# Shaping a minibinder for an Aha1-like domain

A leucine ringed by charged side chains marks the binding site on the target, an Activator of Hsp90 ATPase homologue 1/2-like C-terminal domain-containing protein. A 63-residue minibinder meets the site's strands and loops with two helices.

Target sequence: MSNETASGLVSNETASAVSDRIDKSIEIAAPVERVFALVSEPGWFVNDGEYRPHQIDRDGDVSLVRDPVHGDFGILTVELDAPHHVVFRWVGEGAGSTLLEFFVEEYDGGARLRVVETGFASLPGSDADRRAAFEGNSQGWDIELGVARAVCESAE

Starting binder: QSEADRLLDMNAKAYVRLLREALEEYAGDPVKMDERLAELRRGYPGRKAPLEAMQEEERRAAQ

That leucine is target L64, which touches binder Y15 and V16 in helix 1 and Y44 in helix 2. Each variant is made from the running best, initially the starting binder, and compared with it. All structures and outcomes come from computational prediction, not measurement.

## 1. R41→E

Binder R41, in helix 2, grazes target loop residues G92 and E93. Is R41→E predicted to strengthen, weaken or preserve binding?

Result: Weaken it greatly, by this estimate. The binder cannot be placed reliably, perhaps because glutamate repels target E93.

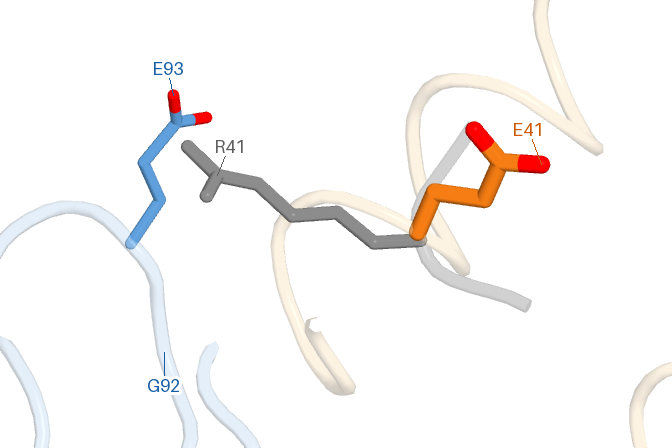
R41→E near target G92 and E93, with the old side chain gray, the new one orange and target residues blue. Here and below, any dashes link polar atoms that lie close in one sampled model; the text goes by what most predictions agree on, which may be fewer bonds.

## 2. R20→A

Binder R20, in helix 1, lies against target V62 and forms a salt bridge with D59. Is R20→A a help, a hindrance or neither?

Result: A predicted hindrance. Alanine still touches both residues, but the salt bridge disappears, which probably explains the decline. Binder V16 also loses contact with target S63.

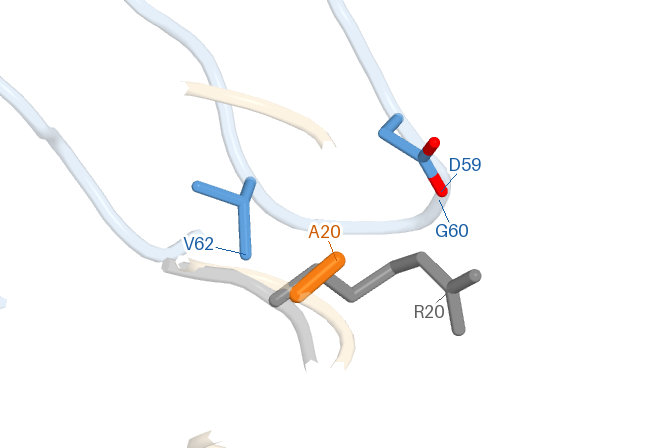
R20→A beside target D59, G60 and V62.

## 3. L23→F

Binder L23, in helix 1, rests on target V91. Should we expect L23→F to boost binding?

Result: No, expect a steep decline. No dependable binding arrangement emerges; the aromatic ring may be too bulky here.

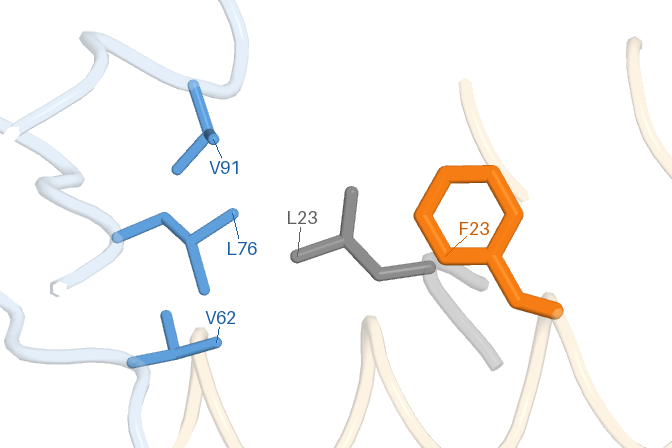
L23→F overlaid on the earlier pose, with target V62, L76 and V91.

## 4. D9→E and L37→P

Binder D9 hydrogen-bonds to target Q55 and pairs with R66, while binder L37 brushes target G92. Do D9→E and L37→P strengthen, weaken or preserve binding?

Result: They weaken predicted binding sharply, leaving the binder's position uncertain. Proline may disrupt helix 2, or the longer glutamate may fit poorly.

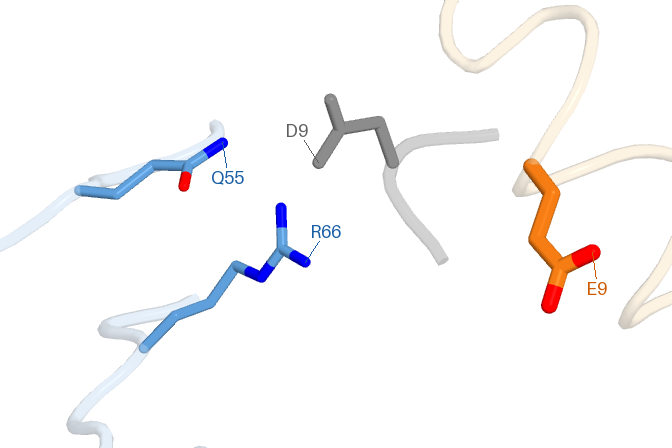
D9→E overlaid near target Q55 and R66.

## 5. Y15→G and R47→L

Binder Y15 covers target L64, and binder R47, in helix 2, just reaches target D72. What is the verdict on Y15→G with R47→L?

Result: A major predicted hindrance, with no trustworthy placement. Losing either the ring over L64 or the positive charge near D72 could be responsible.

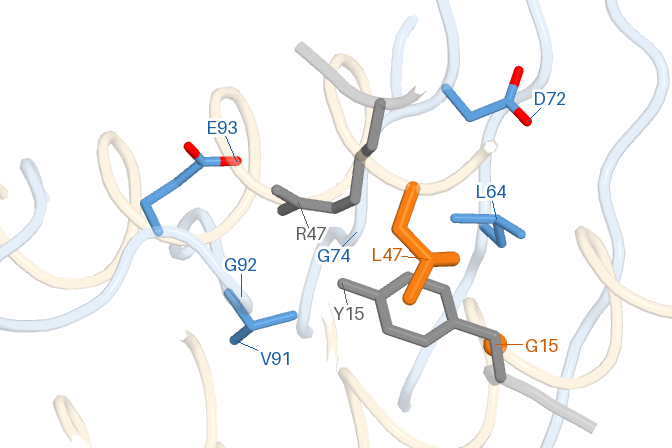
Y15→G and R47→L overlaid near target L64, D72 and E93.

## 6. E3→L and Q55→R

Binder E3, in helix 1, and the binder's own Q55, in helix 2, make no lasting target contact. Should E3→L with Q55→R boost binding?

Result: No, expect a large decline. The complex becomes uncertain, for reasons the contacts do not reveal.

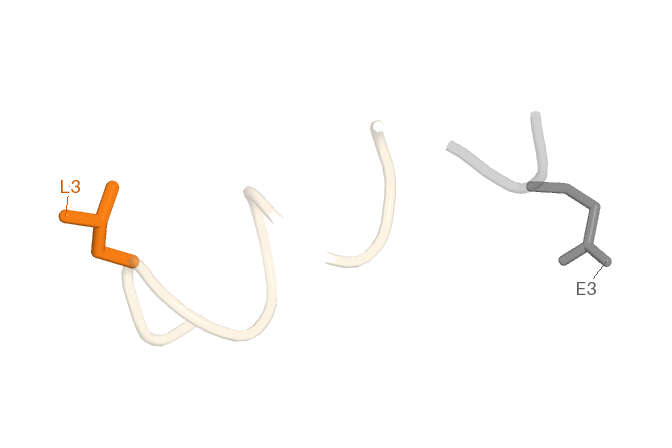
E3→L overlaid on the earlier pose, with no target residue nearby.

## 7. D9→H and K13→H

In helix 1, binder D9 engages target Q55 and R66, and binder K13 pairs with target D57. Do D9→H and K13→H strengthen, weaken or preserve binding?

Result: They weaken it greatly, by this estimate, and docking becomes unreliable. Histidine is mostly neutral, so it probably replaces these charged partners poorly.

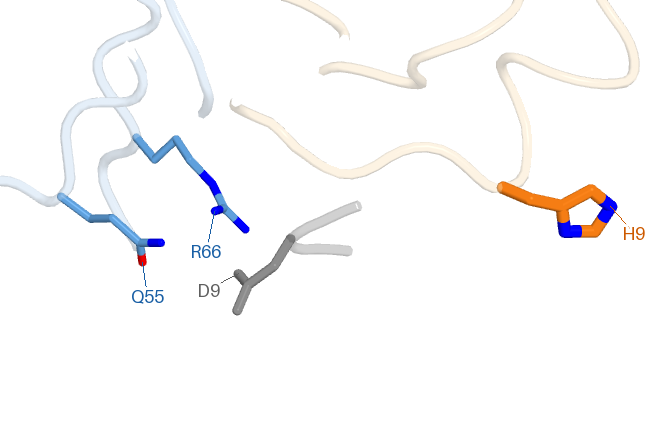
D9→H overlaid near target Q55 and R66.

## 8. Q55→R

Binder Q55 has no regular partner on the target. Is Q55→R alone a help, a hindrance or neither?

Result: A severe predicted hindrance, with no clear placement. The contacts offer no explanation, but this substitution could account for variant 6 by itself.

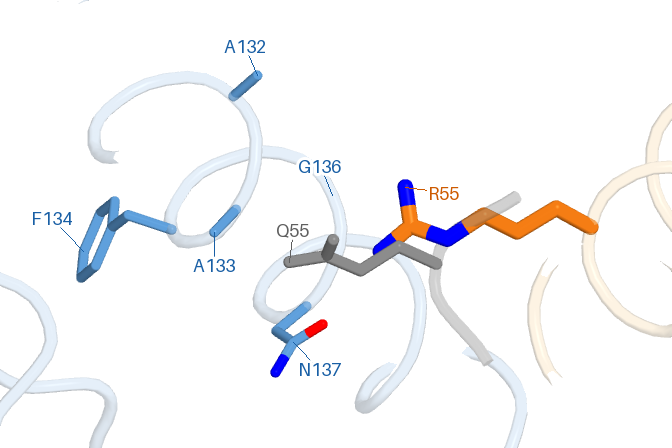
Binder Q55→R overlaid near target A133, F134 and N137.

## 9. M10→Q

Binder M10, in helix 1, does not consistently touch the target. Should we expect M10→Q to boost binding?

Result: Yes, a boost is predicted, and this becomes the running best. Glutamine finds no steady partner either, and binder P50 loses contact with target F73, so the contacts leave the gain unexplained.

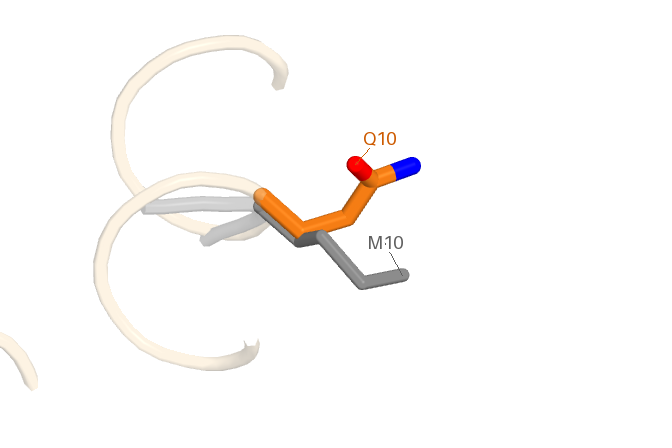
M10→Q, with no target residue close enough to draw.

## 10. K32→R

Binder K32, in helix 2, lacks a persistent target contact. Does K32→R strengthen, weaken or preserve binding?

Result: It roughly preserves predicted binding and is not kept. The binder shifts, but arginine likewise finds no partner, and retaining the charge may make the swap tolerable.

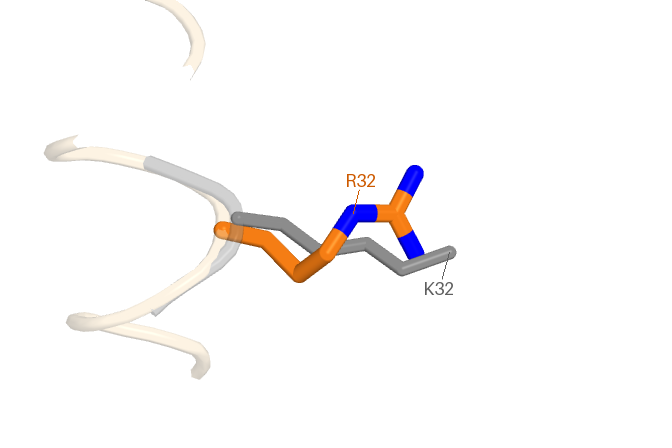
K32→R, with no target residue nearby.

## 11. G46→A and A49→G

In helix 2, binder G46 skims target D72, while binder A49 has no stable contact. Do G46→A and A49→G help, hinder or do neither?

Result: They hinder predicted binding greatly. The binder moves, with A46 off target D72 and G49 grazing target V69. Relocating a flexible glycine may alter the helix's shape.

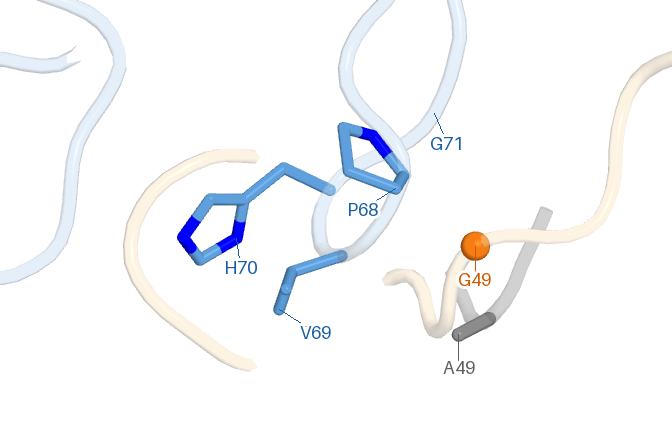
A49→G near target P68, V69, H70 and G71.

## 12. R17→H and R41→S

In the running best, binder R17, in helix 1, touches target D59, and binder R41 hydrogen-bonds to the backbone of target G92. Should R17→H with R41→S boost binding?

Result: No, expect a sharp decline. No reliable complex emerges, possibly because both substitutions remove positive charge beside an acidic surface.

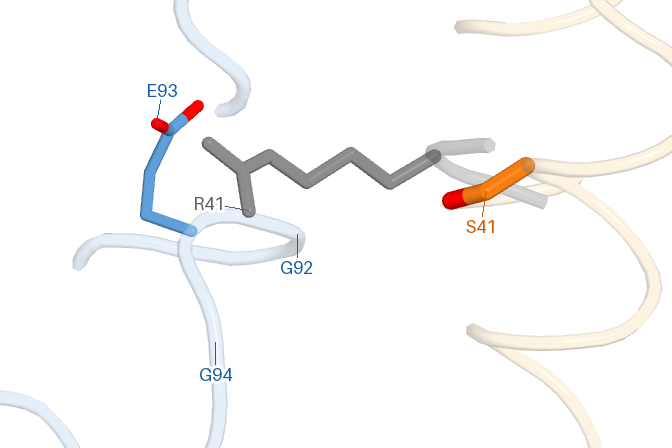
R41→S overlaid near target G92, E93 and G94.

## 13. V16→N and K48→M

Binder V16 nestles against target D57 to D59 and V62 to L64, while binder K48 brushes target G71. Do V16→N and K48→M strengthen, weaken or preserve binding?

Result: They weaken it severely, by this estimate, leaving the pose unresolved. Polar asparagine probably suits valine's packed position poorly, though the lost lysine may also matter.

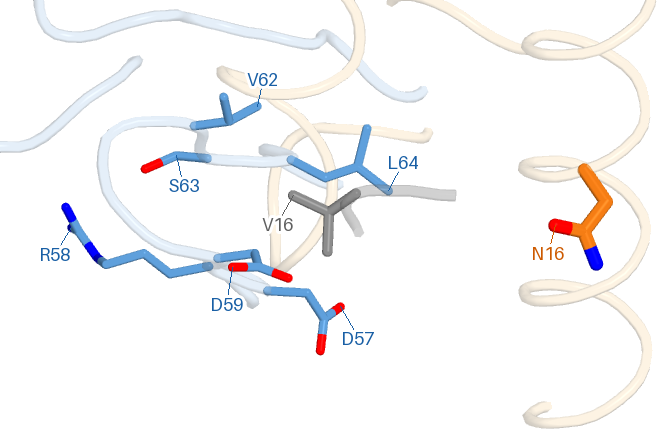
V16→N overlaid on target D57 to D59 and V62 to L64.

## 14. R47→M and Q55→R

Binder R47 lightly touches target D72, and binder Q55 has no steady partner. Is R47→M with Q55→R a help, a hindrance or neither?

Result: A large predicted hindrance, without a dependable pose. Q55→R does this alone, so we learn little about position 47.

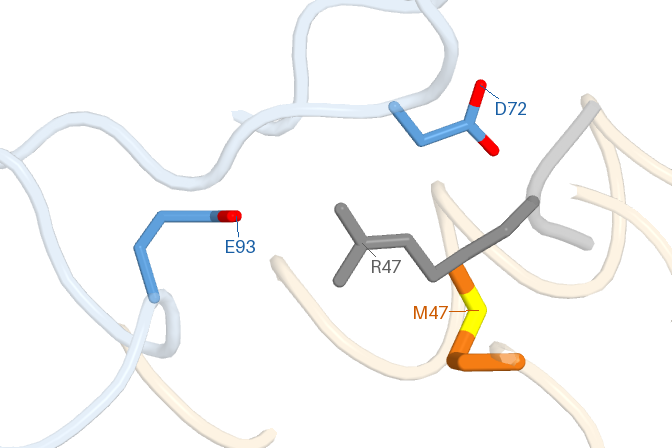
R47→M overlaid near target D72 and E93.

## 15. G46→E and P50→E

Binder G46 grazes target D72, while binder P50 now has no lasting contact. Should G46→E with P50→E boost binding?

Result: Yes, a boost is expected, and both join the running best. Neither glutamate holds the target, but binder K48 gains packing and a salt bridge with target D72, and binder R41 settles against target G92. Replacing glycine and proline may steady helix 2.

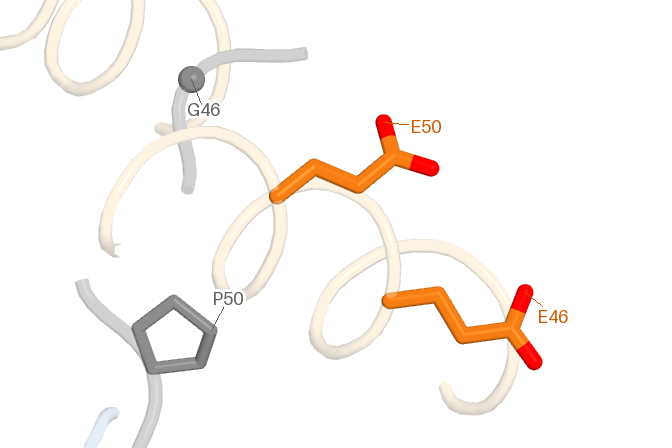
G46→E and P50→E, with the old binder overlaid on the new pose and no target residue nearby.

## 16. A4→P and R41→K

Binder A4, early in helix 1, has no regular contact. Binder R41 now lies against target G92 and E93, hydrogen-bonding to the latter's backbone. Do A4→P and R41→K strengthen, weaken or preserve binding?

Result: They roughly preserve it, by this estimate, and are not kept. Lysine still touches G92 and trades the backbone bond for a salt bridge with E93, which may compensate.

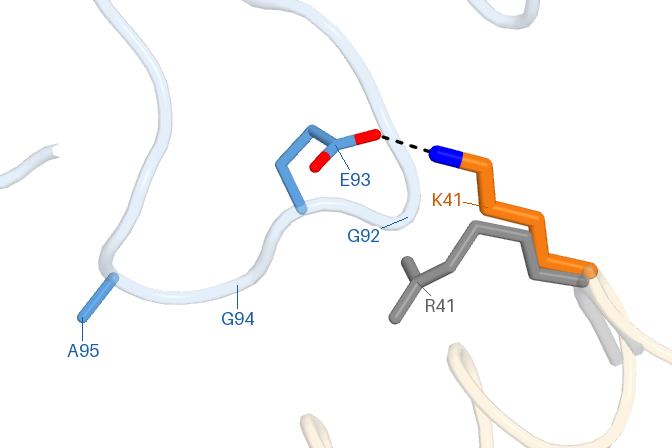
R41→K beside target G92 to A95.

## 17. L8→A and R41→K

Binder L8, in helix 1, skims target R66, and binder R41 rests on target G92 and E93. What is the verdict on L8→A with R41→K?

Result: A major predicted hindrance. Alanine still skims R66, lysine pairs with E93 but leaves G92, and binder R17 gains contact with target D59. Variant 16 casts suspicion on L8→A, although it is not tested alone.

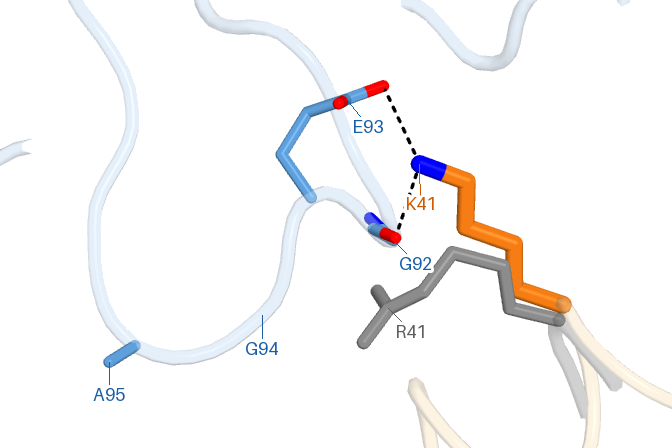
R41→K with target G92, E93, G94 and A95.

## 18. R20→H and P45→E

Binder R20 touches target V62 and pairs with D59, while binder P45, in helix 2, has no consistent contact. Should R20→H with P45→E boost binding?

Result: Yes, a boost is predicted, and both are kept. Histidine retains the packing and hydrogen-bonds to D59's side chain and backbone, while glutamate finds no steady partner. Binder R17 gains contact with target D59, and binder R41 leaves target G92 and bonds to the backbone of D72, against which binder K48 no longer packs. The new hydrogen bonds, the removal of proline or both may explain the gain.

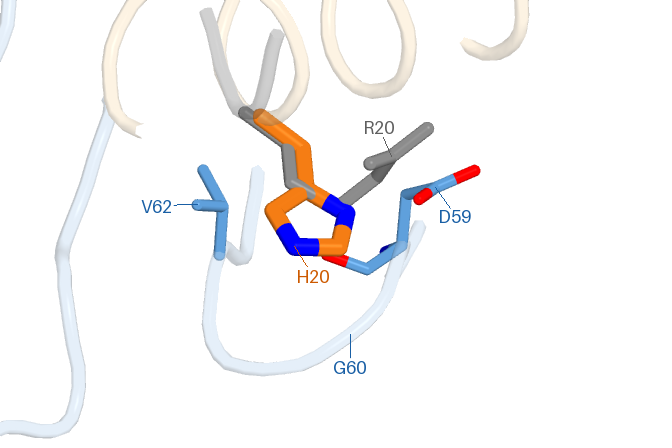
R20→H beside target D59, G60 and V62.

## What this target wants

The best design overall is variant 18, carrying M10→Q, R20→H, P45→E, G46→E and P50→E. It is predicted to bind far better than the start, with a confidently modelled interface.

Final binder: QSEADRLLDQNAKAYVRLLHEALEEYAGDPVKMDERLAELRRGYEERKAELEAMQEEERRAAQ

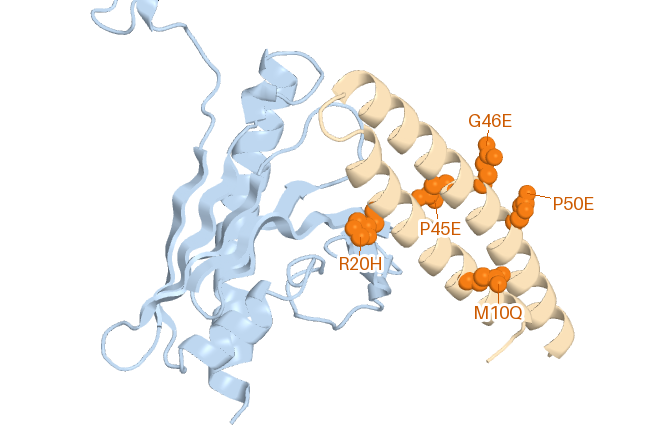
The final complex, with the target pale blue, the binder pale orange and side chains that differ from the start as orange spheres.

The predictions favor a nonpolar center on helix 1, where binder Y15, V16, L19 and L23 cover target V62, L64 and V91. Around it they favor matched polar partners: an acid at binder position 9 for target Q55 and R66, a base at 13 for target D57, and a hydrogen-bond donor such as histidine or arginine at 20 for target D59.

On helix 2, the favored design sets Y44 against target L64 and D72, with positive side chains at 41 and 48 for target E93 and D72. Glutamates replacing this helix's glycine and prolines also feature, though only tested in pairs of substitutions.

The predictions argue against an acid at binder position 41, alanine at 20, phenylalanine at 23 and arginine at 55. Paired substitutions also suggest caution about shrinking L8 or Y15, making V16 polar, neutralizing D9 and K13, or putting proline at 37.